Minibinder mutants against a MaoC-like domain-containing protein

The target was a MaoC-like domain-containing protein from Pseudomonadota.

Target sequence: MQKTVKQTQALFDNYGVLNGDNDILHYDDAYAKQRGFRGTLGHGLMYTAYVCDLGAKKFGRDWHYKGRLTVKYVRGVCPGDDLVTTITSDNQVHCKSQFDTTLVGTVGLA

Starting binder: MKAEIEIKGFKLELEDDIIKISYNGKSKSFKIKDFFPEFAGALIFRNGKEGDDLIGEFGKEKDIKKKLEVFAKMVDLMEDYVKEFVS

Computed backbone of the complex, before any changes:
């Protein structure tokens, strides 16, 4: 099962307002490009939230009480990227953009 | 300082940065700081820009009653998810 979310600066901005993550790399395009990135970067916890929604779809009610995930953030995404989140039949997880694998891991129930 | 709203059979409460959702005799609470793993993924994936705009509105709002009203809009948008969440 999988789902795609187009990444946008608005997503990054709204995450920052809610969670207070103010690292300039998420919000200043010129700064991010000066540091060698293609643009501003999405937050790692945003990718985890995408995994959590697919976890809820796969495991239903049990996910909200016993859901467990283990993830490693590998690369970032930039505005304009299509981020594809996948949970495999054997409970492996990855997020992939057009450019990189951005997250890998596993899901399950405790 | 506590706010509460009823919508579609849900009772929603916000106090001390904790949201409590009650439905059919069951309840579940979470801290606002945990909003992203608890709610935001579903909101973004299932509702696109409308969901993302509500996240921004929720994060910006400082008045607890108005903040809970924004959360109520999220519950209205995601009724089935929330029923599962508190079941």
């Amino acid at each position: 099962m999988q789902k795609t979310v187009k990444q946008t600066q608005a997503l990054f901005d709204n995450y920052g307002v809610l969670n207070g993550d103010n690292d300039i790399l998420h919000y200043d395009d010129a700064y991010a490009k000066q540091r060698g990135f293609r643009g501003t970067l999405g937050h790692g916890l945003m990718y985890t939230a995408y995994v959590c929604d697919l976890g809820a779809k796969k495991f239903g009610r049990d996910w909200h009480y016993k859901g467990r995930l283990t993830v490693k953030y590998v690369r970032g995404v930039c505005p304009g990227d299509d981020l594809v989140t996948t949970i495999t039949s054997d409970n492996q997880v990855h997020c992939k953009s057009q450019f990189d694998t951005t997250l890998v891991g596993t899901v399950g129930l405790a | 300082m506590k706010a509460e709203i009823e919508i579609k059979g849900f009772k929603l409460e916000l106090e001390d940065d904790i949201i409590k959702i009650s439905y059919n005799g069951k309840s579940k609470s979470f801290k606002i700081k945990d909003f992203f793993p608890e709610f935001a993924g579903a909101l973004i994936f299932r509702n696109g820009k409308e969901g993302d705009d509500l996240i921004g509105e929720f994060g910006k709002e400082k008045d607890i009653k108005k903040k809970l009203e924004v959360f109520a809009k999220m519950v209205d948008l995601m009724e089935d998810y929330v029923k599962e969440f508190v079941s």

All structures and effects on binding below were computed predictions, not measurements.

The first mutant was A42M, at a residue of the binder's first helix that rested against target D53. Swapping in methionine left an equally good binder in the prediction, and the starting design remained the template. M42 reached target C52 as well as D53, so there seemed to be room for a flexible, neutral side chain but little to gain from it.

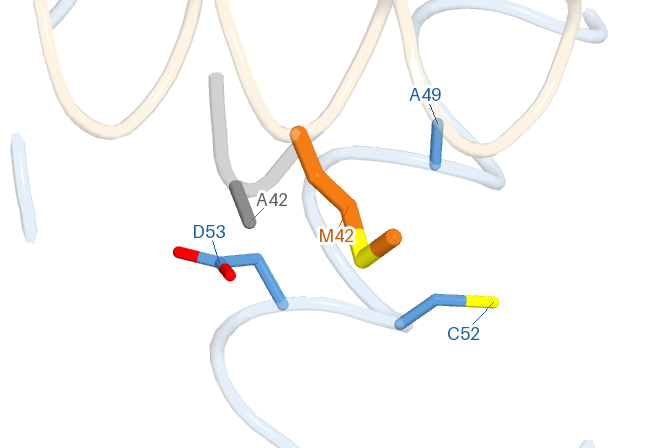
A42M beside target A49, C52 and D53, with the old side chain gray, the new one orange and target residues blue. Throughout, dashed lines are the polar contacts of just the one model drawn; the discussion ignores those that don't recur across predictions.

G48E/E84S changed a loop glycine with no lasting target contact and a third-helix glutamate that touched target G60, R61 and H64, hydrogen bonding to the last. Predicted binding improved, and this mutant became the template. E48 only brushed target K3 to K6, S84 still touched target H64, and binder R46 gained a backbone hydrogen bond to target K3. Binder K26 and R46 no longer sat near the like charges of target R61 and K57. Reduced repulsion may have helped, but neither mutation could be credited alone.

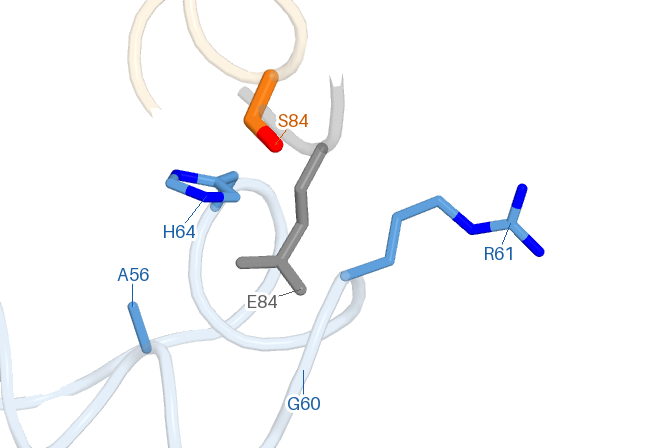
E84S with target A56, G60, R61 and H64.

P37G/E48G removed that lightly engaged loop glutamate, along with a first-helix proline that touched target N19 and made a backbone hydrogen bond to target Y15. The mutant was expected to bind far more weakly than the template. G37 kept the hydrogen bond but not the N19 contact, G48 had no steady partner, and binder R46 lost its bond to target K3. The glycines may have made the region too flexible.

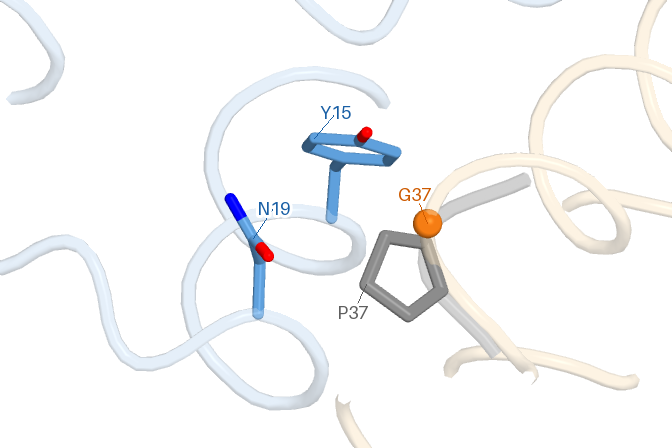
P37G with target Y15 and N19.

I55Y enlarged a second-helix residue lying against target N14 and L18. Swapping in tyrosine gave a much weaker predicted binder. It could not be placed reliably on the target, perhaps because the ring was too large for this site.

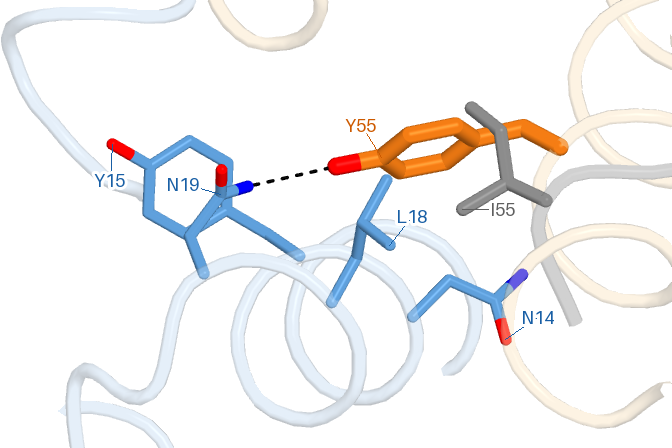
I55Y with target N14, Y15, L18 and N19.

I44A/F45A trimmed neighbors in the first helix. I44 had touched target L11 and Y50, while F45 lay among target K3, V5, Y50, D53, L54 and T85, its backbone hydrogen bonded to K3. Relative to the template, modelled binding deteriorated sharply. A44 merely grazed target V5 and L11, and A45 retained only target Y50. Lost hydrophobic burial was the likely cause, though each mutation's share was unknown.

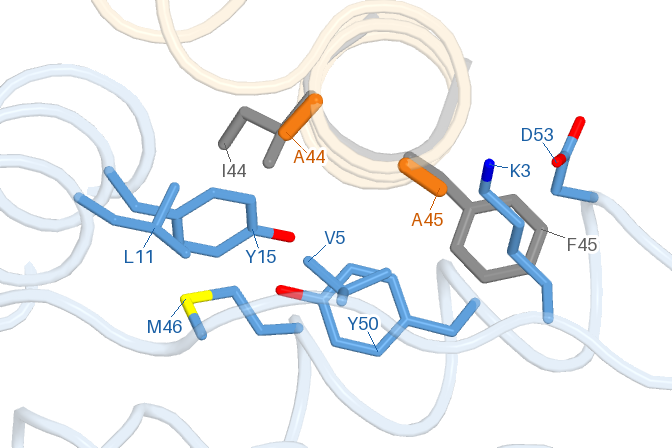
I44A/F45A with target K3, V5, L11, Y50 and D53.

F36W altered a first-helix ring that leaned on target L18. This mutant was predicted to bind more weakly than the template. W36 still met L18, but binder P37 lost contact with target N19, suggesting that the larger ring disturbed its neighbor without adding useful packing.

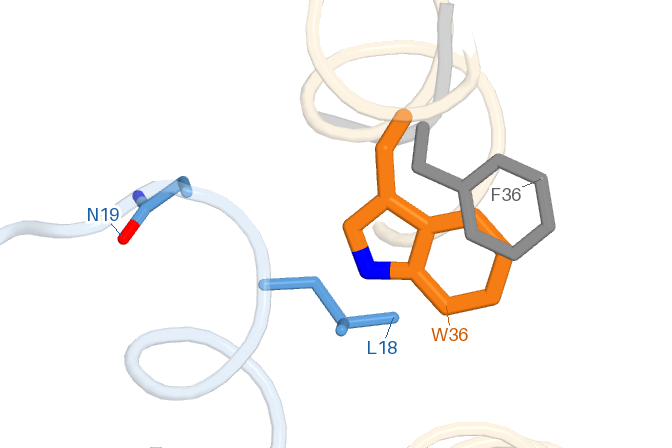
F36W with target L18 and N19.

A42K/F45Q replaced the alanine beside target D53 and the phenylalanine in the patch around target V5, Y50 and L54. Swapping in the pair left a far weaker binder by prediction. No dependable bound structure emerged. Polar glutamine probably suited that hydrophobic patch poorly, and the lysine's own effect could not be separated.

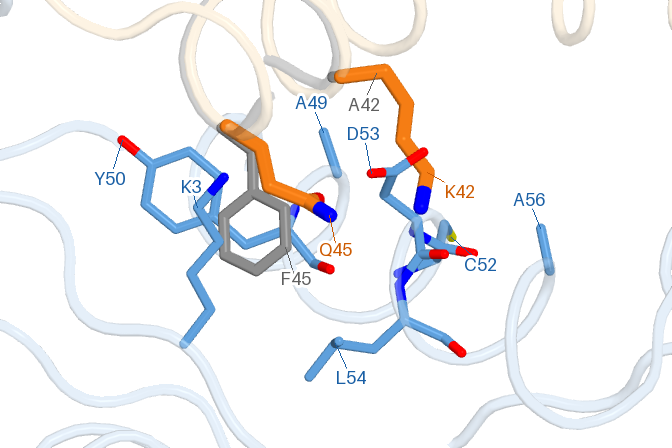
A42K/F45Q laid onto the template's pose, near target K3, Y50, C52, D53 and L54.

F45I changed only that phenylalanine, whose contacts ran from target K3 and V5 across Y50, D53 and L54 to T85. Computed binding fell far below the template's. The binder had no well-defined position on the target. Hydrophobicity alone was apparently insufficient, as a shorter, branched side chain could not fill the space of a flat ring.

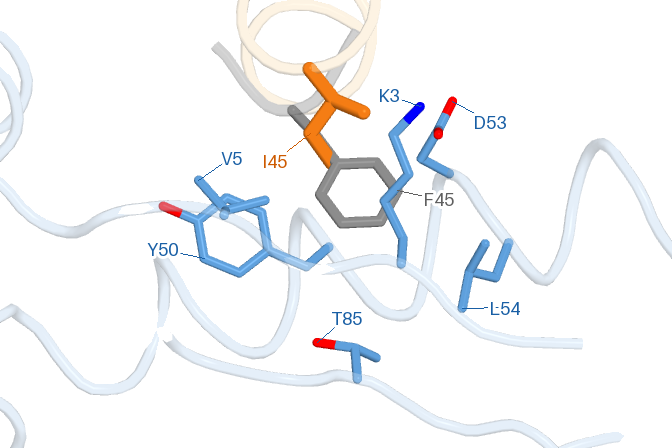
F45I with target K3, V5, Y50, D53, L54 and T85.

I55V shortened the side chain facing target N14 and L18 by one carbon. The mutant was expected to bind more strongly than the template, and replaced it. V55 kept the same partners. Binder E48 gained a salt bridge to target K3, while binder F45 and R46 lost their backbone hydrogen bonds to it. The smaller residue may have fitted more easily, but the contacts did not clearly explain the gain.

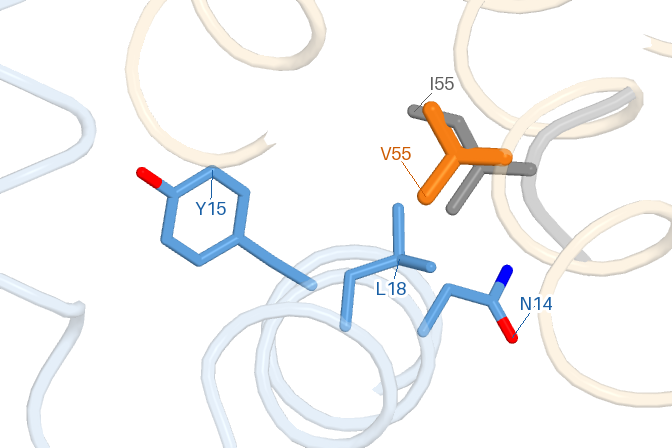
I55V with target N14, Y15 and L18.

D52L replaced a second-helix aspartate that touched target L11 and hydrogen bonded to target N14. Swapping in leucine made the modelled binder much weaker. L52 lay against target A10, L11 and N14 but could bond to N14 only through its backbone, and binder I44 lost touch with target Y50. The added nonpolar contact seemingly could not make up for the side-chain hydrogen bond.

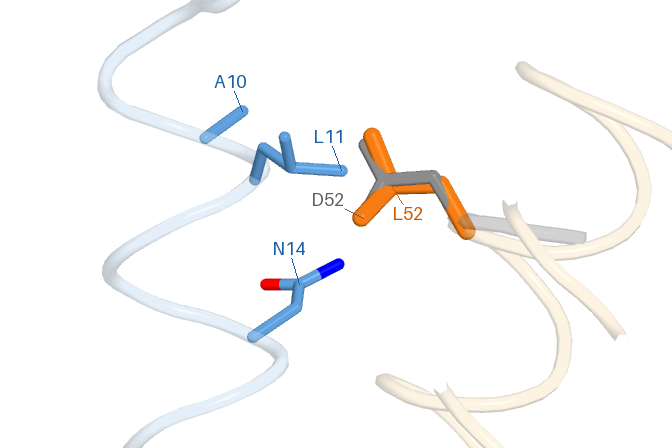
D52L with target A10, L11 and N14.

G41Y added a ring where the first helix skimmed target Y15, M46, A49 and Y50. Relative to the template, predicted binding deteriorated greatly. The model produced no trustworthy complex. Glycine probably let the helix approach the target closely, leaving no space for tyrosine.

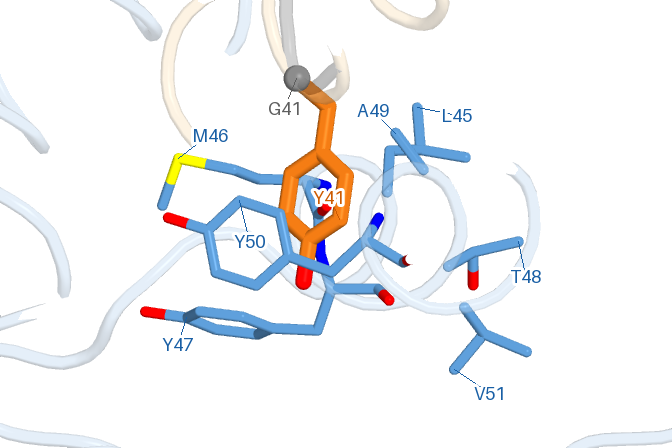
G41Y laid onto the template's pose, near target L45 through V51.

A42E put an acidic side chain on the position touching target D53. The mutant was predicted to bind far more weakly than the template. Its placement was too uncertain to read contacts from. Since the similarly long methionine had been tolerated, repulsion from D53 was a likelier cause than size.

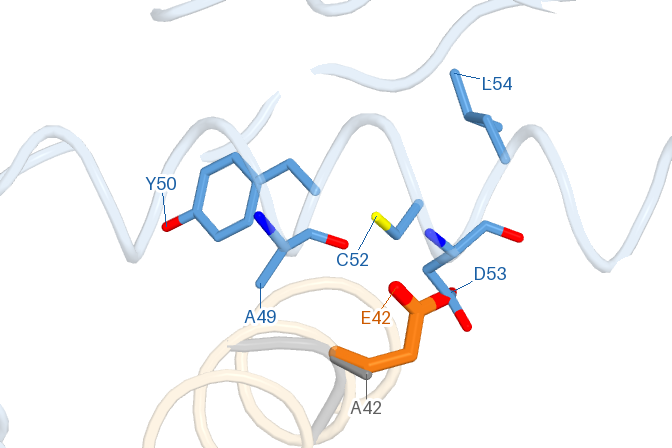
A42E laid onto the template's pose, near target A49, Y50, C52, D53 and L54.

F45D introduced a carboxylate in place of the ring among target K3, V5, Y50, D53, L54 and T85. Swapping in aspartate left a much weaker predicted binder. No convincing bound arrangement was found. The mutation presumably both removed the aromatic packing and brought a negative charge next to target D53.

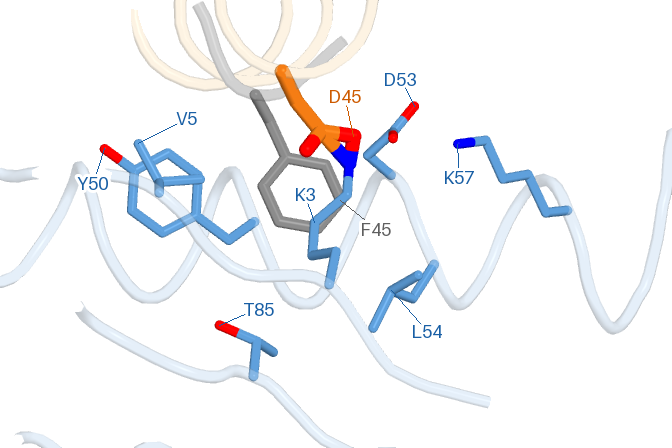
F45D with target K3, V5, Y50, D53, L54, K57 and T85.

I44Y enlarged the first-helix residue that met target L11 and Y50. Modelled binding improved, and the mutant became the template. Y44 kept those partners, added target V5 and hydrogen bonded to the backbone of target K6. Binder F45 regained its backbone bond to target K3, binder E38 reached target C52, and binder E48 traded its salt bridge for contact with target V5. Tyrosine probably suited the site because its ring covered nonpolar surface while its hydroxyl reached the target's strand.

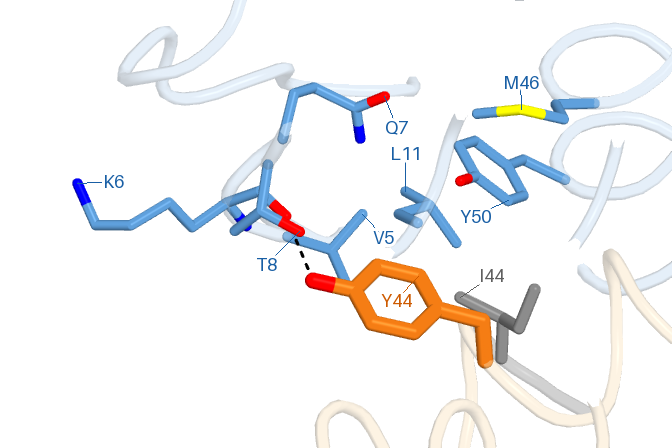
I44Y with target V5, K6, L11 and Y50.

D52L was then made in this template, where the aspartate touched target L11 and N14 and bonded to N14 through both side chain and backbone. The mutant was expected to bind far more weakly. L52 added target A10 and kept the backbone bond, with no contacts changing elsewhere. This pointed more directly to the value of the side-chain hydrogen bond.

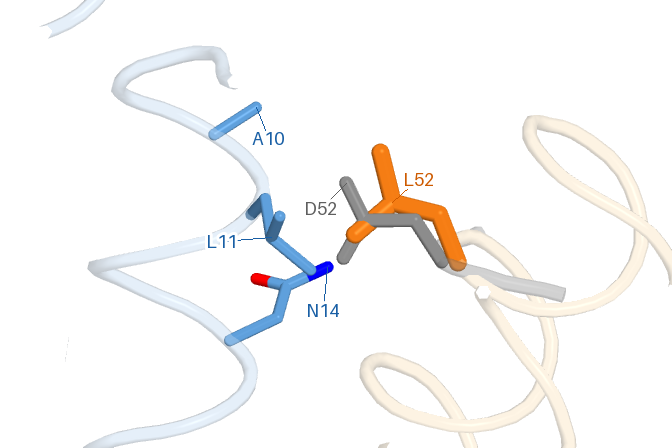
D52L with target A10, L11 and N14.

P37K replaced the proline whose backbone hydrogen bonded to target Y15. Swapping in lysine gave a far weaker binder in the prediction. It could not be positioned with any certainty. As with the earlier glycine, losing proline's rigidity may have unsettled this part of the first helix.

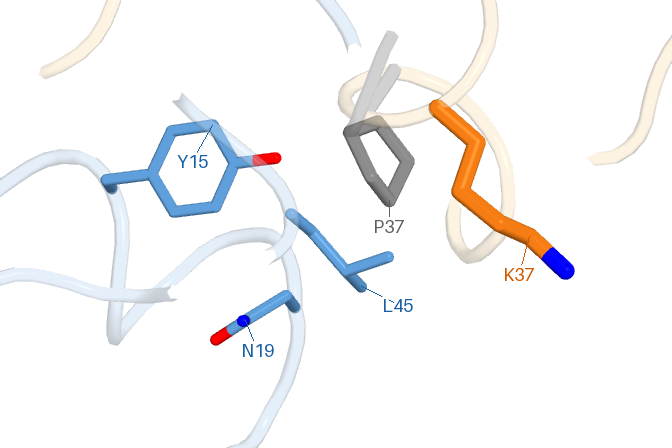
P37K laid onto the template's pose, near target Y15, N19 and L45.

E48D/S84T shortened the loop residue touching target V5 and added a methyl group to the serine against target H64. Relative to the template, predicted binding deteriorated. D48 made no lasting contact, whereas T84 still met H64. Aspartate's shorter reach was a plausible cause, although threonine could also have contributed.

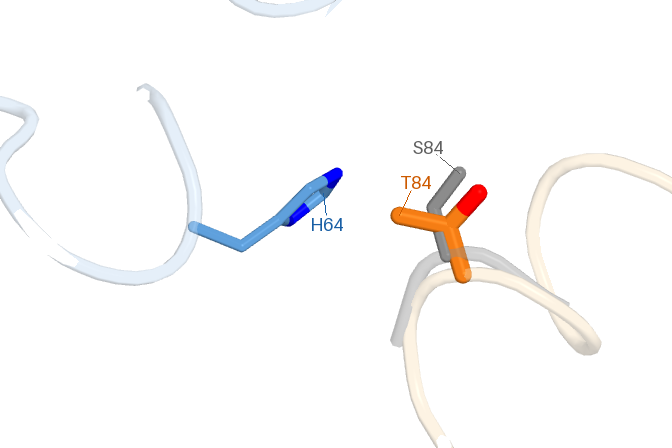
S84T with target H64.

The best design was therefore I44Y/G48E/I55V/E84S. It was predicted to bind far better than the starting design, with a confidently modelled interface.

Final binder: MKAEIEIKGFKLELEDDIIKISYNGKSKSFKIKDFFPEFAGALYFRNEKEGDDLVGEFGKEKDIKKKLEVFAKMVDLMEDYVKSFVS

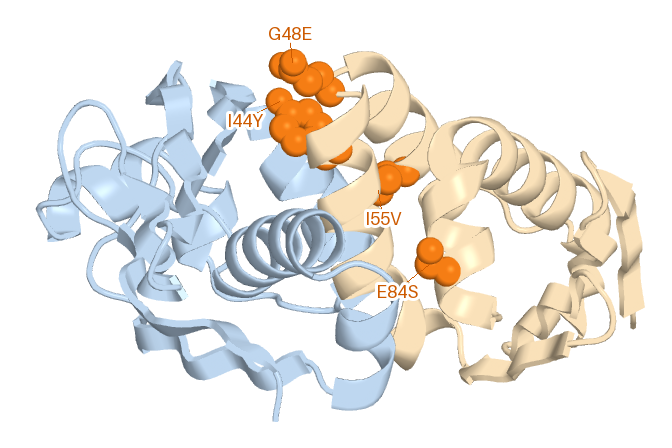
The whole final complex, with the target pale blue, the binder pale orange and the I44Y/G48E/I55V/E84S side chains as orange spheres.

Overall, the predictions favored aromatic residues on the binder's first helix: phenylalanine at 45 against target V5, Y50 and L54, and tyrosine at 44 spanning target L11 and the K6 backbone. They also favored proline at binder position 37, glycine at 41, phenylalanine over tryptophan at 36, and a neutral residue at 42 beside target D53, which formed a salt bridge with binder R46. The second helix did best with aspartate at 52 to hydrogen bond to target N14 and a small hydrophobic valine at 55 against target L18. Binder E48 and S84 were favored as a pair. The binder changes to avoid, by prediction, were loss of the ring at 45 or the proline at 37, a bulky ring at 41 or 55, negative charge next to target D53, and a nonpolar replacement at 52.